Scientist: The target is a germin-like protein from Malpighiales, and the binder is an antibody Fv with a heavy and a light chain.
Target: MNSTLFFCIFLSTCIDICLSDSDNLQDTCPTATTGKQTVFINGFPCKNPNSIVASDFKSSKLSRPGLNTLGLSIARTDLEVNGLMVPHSHPRASEMFFVSTGVVIAGFIDTQTKLFQKTLKAGEVFVFPQGLLHFCINDGFNSAVVFSVLNSQNPGVVKIADAIV
Starting binder, heavy then light: VH: EVQLLESGGGLVQPGGSLRLSCAASGFTVSDDIMSWVRQAPGKGLEWVSAILPRSGLTYYADSVKGRFTISRDNSKNTLYLQMNSLRAEDTAVYYCARYKYYGGKRDELWGRGTLVTVSS VL: QSVLTQPPSVSAAPGQKVTISCSGSSSVSDDDKFSWYQQLPGTAPKLLIYDNNKRPSGIPDRFSGSKSGTSATLGITGLQTGDEADYYCGTPLEETETPVFGGGTKLTVL

Computed backbone of the complex, before any changes:
């Protein structure tokens, strides 16, 4: 075979590839509820990019919104004084634990049964590694408000009480 | 029976020091939020200081910061208020209080108070 | 500058209803929870209402509390001569974790 012919074919293929990478990717996948779906991400149908609007990205609840590619979840937990978030784990996510108001003691236990625990004030963050047993308790005067950000839209939950029963 | 009993009040000169005690019975002082509240003669209530049960964090009213120190001694089951650099404005009845929250319910226990008089 | 402002006095006849107001300053948030205390002459304060509208055990239901924004109201129905006392509102500030009392309201039963 002639080396000049192989070079010409290879160069033509590279040019076509570079020219074809213009607009086929969707940056987001708000869930389509009606109509014909042409794009699926993680098994969920996406809205046509030309029909996506700002309201597709809003949720009035801290439950899972209609975004299929988010890769995150957020939760709000309100703890009464002396309120306990019972020990549990998230099999599929790590958790960033943020104290919005109050004074909270948070901790986790690693796989060698070592306890890592800290008192958190408003504005402070603590991290619960994926799959590890963790808890928190409100030590302050008032109801505490905490937010959790988890690096999965489906983190899972395993509670000790549910596992025992 | 649960109760709180304050002691250690008395007459002291301005710039002097005094330590108040609050003896607890029927519960452990480190289990609940403990607080000092004062009332000047013929005046309203003024919160002074508190200590959190688990963390041991302490809080003070601006009027007493740097002069007063709240503490507890679990072996004696007693809450303390160390009052330094006393002023005439610190003249009051000092109450010890327990703030207990359990199952979404609040229960409070107050002592009878002890009088502190700061006068020349 | 008071964080919680109460009227200095109120009065009503036996058997009537009375309300006592508590107005929060700009430092009181809409999420702050109010408490109410009764102080009979020569005694320590007694908790009447917590968390805006809840009664501790032993407090009769003729004592009621409510909240609107940063303001709270204590209601007393079926007024008795034994209700003659000083009444204080209180709230912890969200930003400071510190309790605050109002200036107090003297209730006279005429």
């Amino acid at each position: 075979m002639n080396s000049t012919l192989f070079f010409c074919i290879f160069l033509s293929t590279c040019i076509d590839i570079c020219l074809s990478d213009s607009d086929n990717l969707q940056d987001t996948c708000p869930t389509a509820t009606t109509g014909k779906q042409t794009v699926f991400i993680n098994g969920f149908p996406c809205k046509n990019p030309n029909s996506i609007v700002a309201s597709d990205f809003k949720s009035s609840k801290l439950s899972r919104p209609g975004l299929n590619t988010l890769g995150l979840s957020i939760a709000r937990t309100d703890l009464e004084v002396n309120g306990l978030m019972v020990p549990h784990s998230h099999p599929r996510a790590s958790e960033m634990f943020f104290v919005s108001t109050g004074v909270v003691i948070a901790g986790f236990i690693d796989t060698q049964t070592k306890l890592f625990q800290k008192t958190l004030k408003a504005g402070e963050v603590f991290v619960f590694p994926q799959g590890l047993l963790h808890f928190c308790i409100n030590d302050g005067f008032n109801s505490a408000v905490v937010f959790s950000v988890l690096n999965s839209q489906n983190p899972g939950v395993v509670k000790i009480a549910d596992a025992i029963v | 029976e649960v109760q709180l009993l304050e002691s250690g009040g008395g007459l002291v000169q301005p710039g002097g020091s005094l330590r108040l005690s609050c003896a607890a019975s029927g519960f452990t002082v480190s289990d609940d939020i403990m607080s000092w509240v004062r009332q000047a003669p013929g005046k309203g209530l003024e919160w002074v200081s508190a200590i959190l049960p688990r963390s041991g964090l302490t809080y003070y009213a601006d009027s007493v910061k740097g002069r007063f120190t709240i503490s507890r001694d679990n072996s004696k089951n007693t809450l303390y208020l160390q009052m330094n650099s006393l002023r005439a404005e610190d003249t009051a009845v000092y109450y010890c209080a327990r703030y207990k929250y359990y199952g979404g319910k609040r229960d409070e226990l107050w002592g009878r108070g002890t009088l502190v008089t700061v006068s020349s | 500058q008071s964080v919680l402002t109460q009227p200095p006095s109120v009065s009503a006849a036996p058997g009537q209803k009375v309300t006592i107001s508590c107005s929060g300053s700009s430092s009181v948030s809409d999420d702050d929870k109010f408490s109410w205390y009764q102080q009979l002459p020569g005694t320590a304060p007694k908790l009447l209402i917590y968390d805006n509208n809840k009664r501790p055990s032993g407090i009769p239901d003729r004592f009621s509390g409510s909240k609107s924004g940063t303001s709270a109201t204590l209601g007393i129905t079926g007024l008795q001569t034994g209700d003659e006392a000083d009444y204080y509102c209180g709230t912890p500030l969200e930003e400071t974790e510190t309790p605050v009392f109002g200036g107090g309201t003297k209730l006279t039963v005429l």

Colleague: Every structure and every verdict on binding here is computed, not measured. Residues are numbered sequentially along each chain.

Scientist: Take heavy P53->H + heavy Y59->K + light E97->N. In the second heavy-chain binding loop (CDR-H2), P53 touches the target's D139 and Y59 its F141. In the third light-chain loop (CDR-L3), E97 hydrogen-bonds to F141's backbone. Would this strengthen how the binder grips the target?

Colleague: No, predicted binding stays roughly where it was, so the starting design remains the current lead. H53 hydrogen-bonds to N82, while K59 loses F141 and only grazes V103. N97 keeps the bond to F141's backbone and adds contact with V103 and G140. Gains and losses may simply offset.

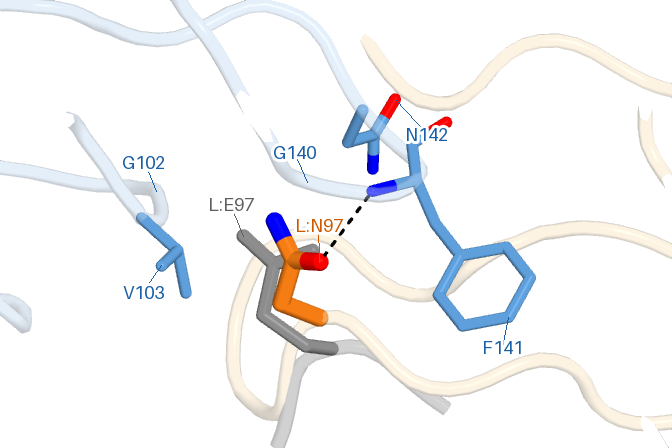
Close-up of light E97->N, with the old side chain gray, the new one orange and the target's G102, V103, G140, F141 and N142 blue. The close-ups each come from a single predicted structure, whose polar contacts are dashed; some don't hold up in repeat predictions, and the text doesn't count them.

Scientist: Next, heavy S55->N in CDR-H2. S55 rests against the target's T119 and hydrogen-bonds to D139 through both backbone and side chain. Does the change tighten or loosen the modelled complex?

Colleague: It loosens it, by a large margin in the prediction, and the current lead stands. The model finds no dependable pose, so there are no new contacts to read. Asparagine is also polar, so its larger size is the likelier problem.

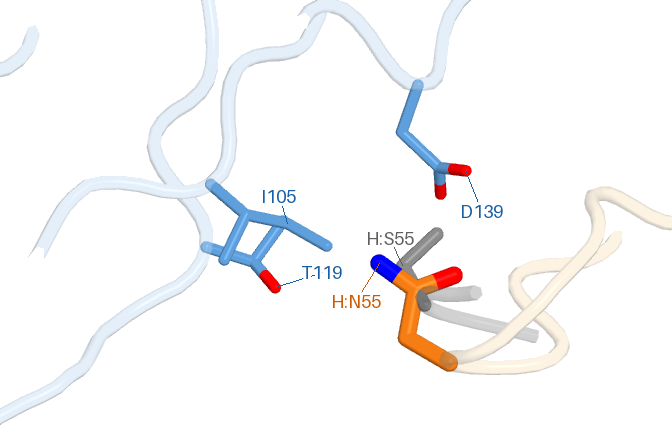
Close-up of heavy S55->N, laid onto the earlier design's pose, near the target's I105, T119 and D139.

Scientist: Heavy G103->L is in the third heavy-chain loop (CDR-H3), where G103 just brushes the target's E80. Favourable or unfavourable?

Colleague: Favourable, by prediction, and L103 is carried into the new current lead. Yet L103 itself makes no lasting contact. Elsewhere, heavy L57 now also touches T119, and light P92 gains F141 plus a backbone hydrogen bond to N142. Why leucine would cause that, the contacts don't show.

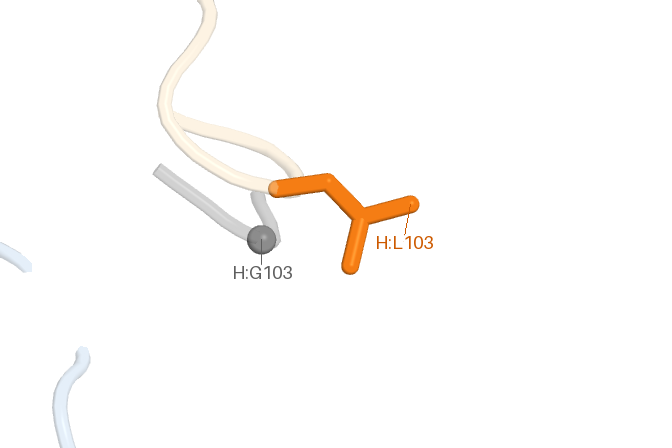
Close-up of heavy G103->L, with no target residue close enough to be drawn.

Scientist: Consider heavy P53->V, where the proline touches the target's D139. Does it raise, lower or preserve binding?

Colleague: It lowers predicted binding severely, so P53 stays. The model offers no reliable placement for V53. Both residues are nonpolar, and the contacts don't explain the drop.

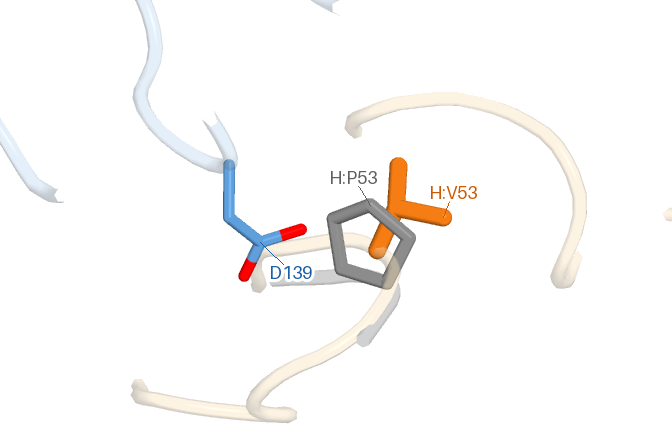
Close-up of heavy P53->V near the target's D139.

Scientist: Heavy L57->S, then. In the current lead, L57 lies against the target's T119 and K121. Would serine strengthen the grip?

Colleague: No, it is expected to weaken the grip greatly, and L57 is kept. No trustworthy pose emerges. Serine is smaller and more polar, so it probably can't replace leucine's nonpolar contact.

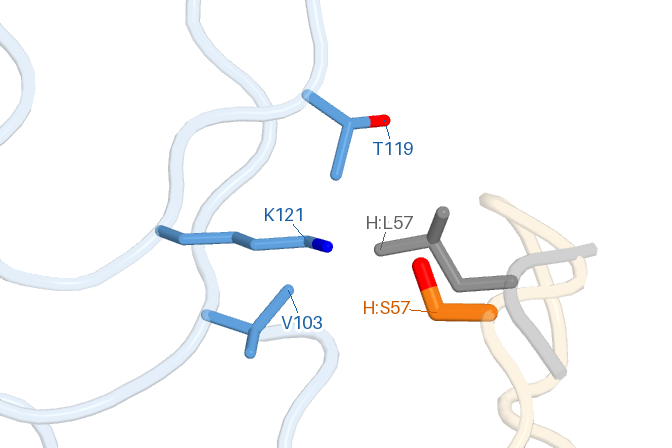
Close-up of heavy L57->S near the target's V103, T119 and K121.

Scientist: What about heavy L52->F + heavy R54->D + heavy L57->D? L52 covers the target's V103, D139, G140 and F141. R54 contacts I105 and I137, hydrogen-bonds to N82, and pairs with D139 through a salt bridge and a backbone hydrogen bond. L57 touches T119 and K121. Does this candidate tighten or loosen the complex?

Colleague: It loosens the computed complex drastically, and the current lead is unchanged. None of the three new residues has a pose worth interpreting. D54 would put a negative charge where arginine met the negative D139, a likely source of repulsion, but the three changes can't be separated.

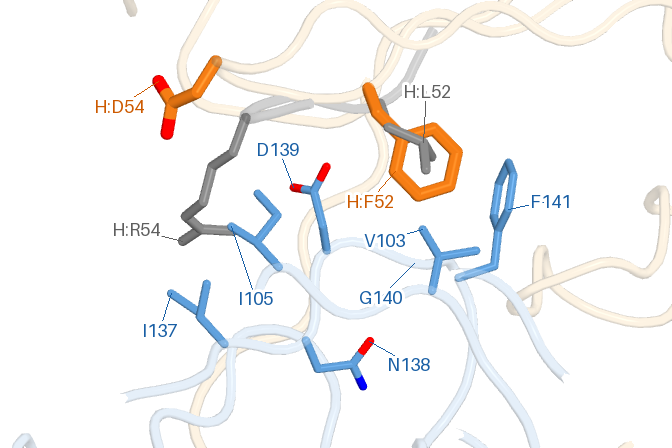
Close-up of heavy R54->D and L52->F, laid onto the earlier design's pose, near the target's V103, I105, I137, N138, D139, G140 and F141.

Scientist: Heavy S55->V + light P99->F: S55 has its T119 contact and D139 hydrogen bonds, and P99, in CDR-L3, touches the target's F141. Favourable or unfavourable?

Colleague: Strongly unfavourable in the prediction, so both original residues stay. The pose is again too uncertain to read. Valine's side chain can't hydrogen-bond to D139 as serine's does, which may contribute, though P99->F could matter too.

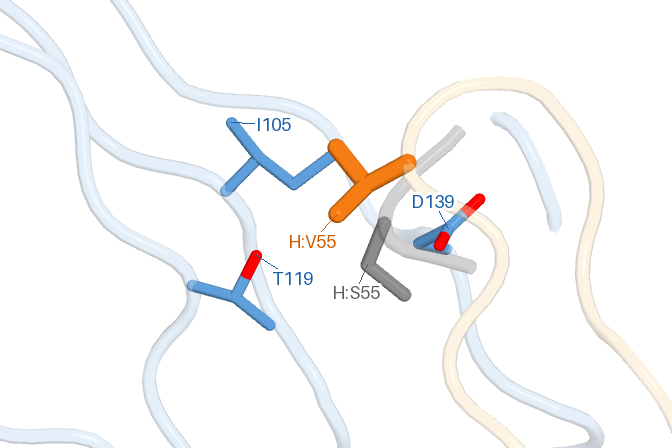
Close-up of heavy S55->V, laid onto the earlier design's pose, near the target's I105, T119 and D139.

Scientist: Consider heavy P53->L + heavy S55->G + light P99->G. The old residues touch D139, T119 with D139, and F141 on the target, respectively. Is binding raised, lowered or preserved?

Colleague: Lowered, and by a lot, according to the model; nothing is carried forward. No new contacts can be trusted. Glycine at 55 lacks the side chain that bonded to D139, a plausible loss, but this candidate doesn't isolate it.

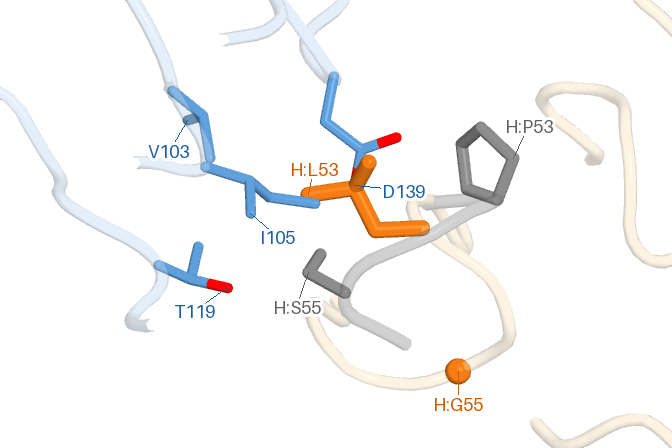
Close-up of heavy P53->L and S55->G, laid onto the earlier design's pose, near the target's V103, I105, T119 and D139.

Scientist: Heavy L52->G + light K33->T: L52 spans the target's V103, D139, G140 and F141, while K33, in the first light-chain loop, merely grazes S143. Would this strengthen the grip?

Colleague: No, the grip is predicted to weaken severely, and the current lead holds. The model can't place either new residue convincingly. Removing leucine's broad nonpolar surface is the likelier cause, given how little K33 touched.

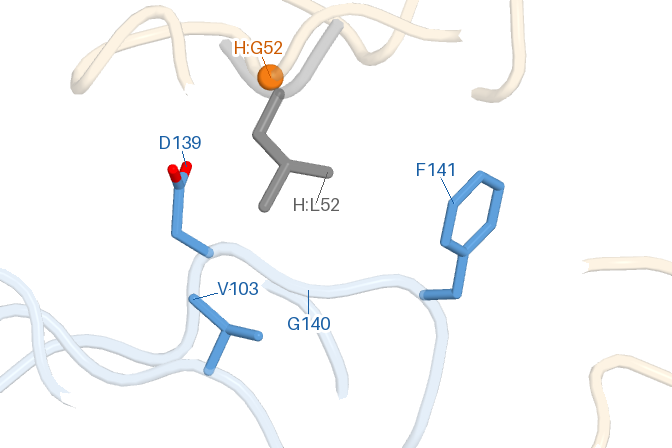
Close-up of heavy L52->G, laid onto the earlier design's pose, near the target's V103, D139, G140 and F141.

Scientist: Now heavy P53->Q + light L93->S. P53 meets the target's D139; L93, in CDR-L3, only skims N142. Tighter or looser?

Colleague: Looser, in the model, though not dramatically, so the current lead remains. Q53 hydrogen-bonds to N82, and S93 has no lasting contact. Heavy Y99, Y101 and G104 gain contacts, while heavy L57 loses T119, light P92 loses F141 and light E97 loses G102. That mixed picture doesn't settle the cause.

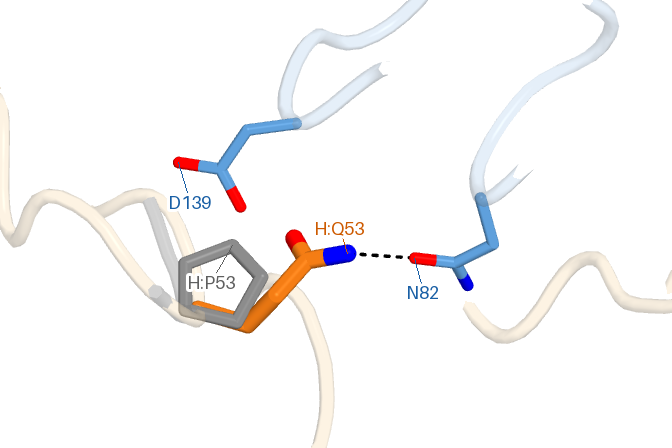
Close-up of heavy P53->Q near the target's N82 and D139.

Scientist: Light P92->N + light E94->V, both in CDR-L3. P92 touches the target's F141 and N142 and has a backbone hydrogen bond to N142; E94 touches N142. Favourable or unfavourable?

Colleague: Favourable, by prediction, and both changes join the current lead. N92 keeps F141 and the backbone bond. V94 keeps N142 and reaches T101, perhaps helped by being uncharged and nonpolar. The pair was tried together, so neither gets sole credit.

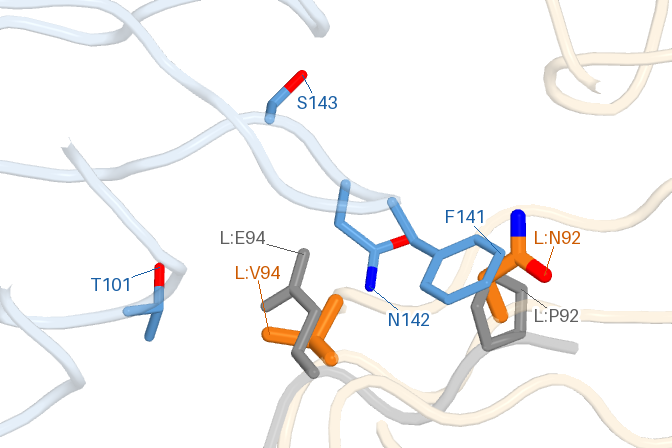
Close-up of light P92->N and E94->V near the target's T101, F141, N142 and S143.

Scientist: Consider heavy P53->R + heavy Y99->D + heavy L103->G. P53 touches the target's D139, Y99 has no lasting contact, and L103 grazes E80. Does binding rise, fall or hold?

Colleague: It rises, in the prediction, and all three are carried forward, which returns 103 to its starting glycine. R53 lies against N82, and its side chain hydrogen-bonds to the backbones of D139 and G140. D99 touches nothing lasting, and G103 still grazes E80. Arginine's long, polar side chain probably helps, but the changes aren't isolated.

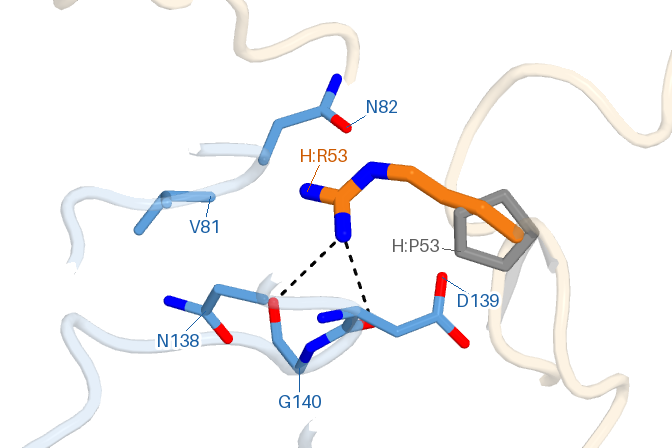
Close-up of heavy P53->R near the target's V81, N82, N138, D139 and G140.

Scientist: Heavy I33->W + heavy Y101->E: I33, in the first heavy-chain loop, touches the target's F141. Y101, in CDR-H3, touches V81 and has a backbone hydrogen bond to N82. Would this strengthen the grip?

Colleague: No, it is predicted to weaken it greatly, so the current lead stays. Yet W33 keeps F141 and adds V81, G140 and a hydrogen bond to D139's backbone, while E101 keeps both old contacts and adds a side-chain bond to N82. R53, however, loses its bonds to the D139 and G140 backbones. Bulky tryptophan may disturb it, but that is a guess.

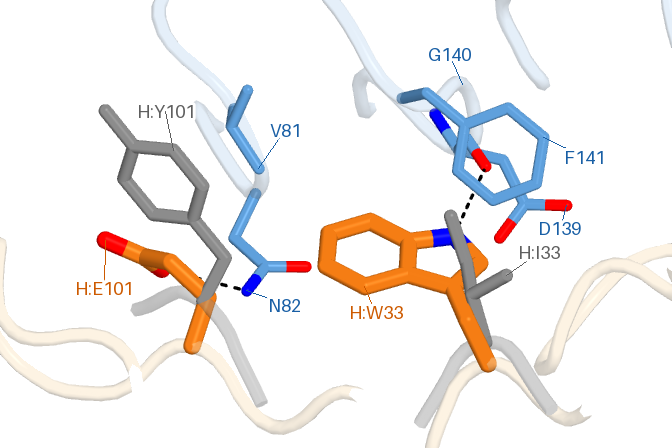
Close-up of heavy I33->W and Y101->E near the target's V81, N82, D139, G140 and F141.

Scientist: And heavy I33->L + heavy L52->N, where I33 touches the target's F141 and L52 covers V103, D139, G140 and F141?

Colleague: The modelled complex loosens severely, and neither change is kept. L33 still touches F141. N52 hydrogen-bonds to D139's backbone but gives up L52's other contacts, and R53 gains a salt bridge with D139. Small, polar asparagine probably can't replace leucine's nonpolar coverage.

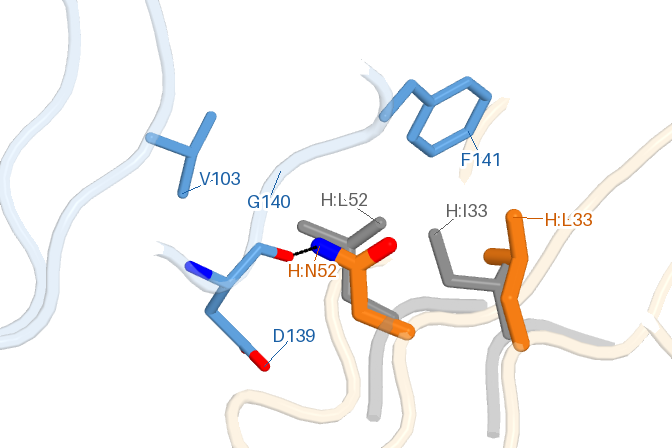
Close-up of heavy L52->N and I33->L near the target's V103, D139, G140 and F141.

Scientist: Which design is best overall?

Colleague: The current lead after P53->R + Y99->D + L103->G, predicted to bind far better than the start. It differs from the start by heavy P53->R and Y99->D and light P92->N and E94->V.
Final binder, heavy then light: VH: EVQLLESGGGLVQPGGSLRLSCAASGFTVSDDIMSWVRQAPGKGLEWVSAILRRSGLTYYADSVKGRFTISRDNSKNTLYLQMNSLRAEDTAVYYCARDKYYGGKRDELWGRGTLVTVSS VL: QSVLTQPPSVSAAPGQKVTISCSGSSSVSDDDKFSWYQQLPGTAPKLLIYDNNKRPSGIPDRFSGSKSGTSATLGITGLQTGDEADYYCGTNLVETETPVFGGGTKLTVL

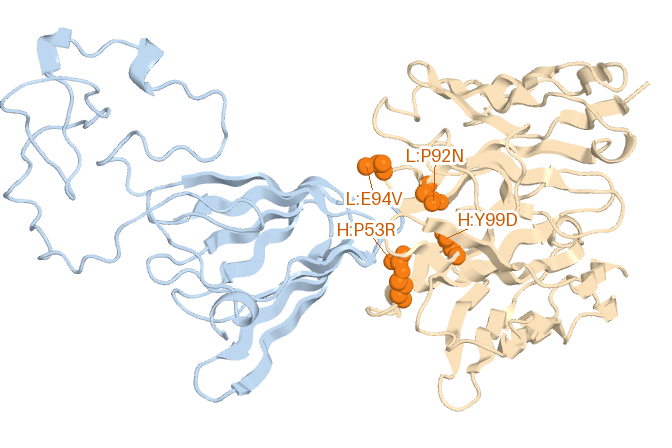
The whole final complex, with the target pale blue, the binder pale orange and the side chains that differ from the start shown as orange spheres.

Scientist: So what does this target want from a binder?

Colleague: The predictions favor a nonpolar cluster around the target's F141, with CDR-H2 reaching along to D139, N82 and T119. Heavy L52 should stay a leucine: phenylalanine, glycine and asparagine all came with large losses, though always beside other changes. L57 should stay nonpolar, since serine alone was badly predicted. S55 looks best small and able to hydrogen-bond; asparagine alone failed, and valine and glycine failed in combinations.

Scientist: And the charged and flexible spots?

Colleague: Keep a positive charge at heavy 54, facing D139; the one reversal tried did badly, in a group. At heavy 53, arginine is favored, histidine was neutral and glutamine worse, all in company, while valine alone was very poor. Isoleucine at heavy 33 is the safer choice, though its replacements were never tested alone. On the light chain, N92 with V94 is favored as a pair, and position 97 tolerated asparagine within a neutral group. Heavy 103 gives no clear rule: leucine helped once, then glycine returned in a better candidate.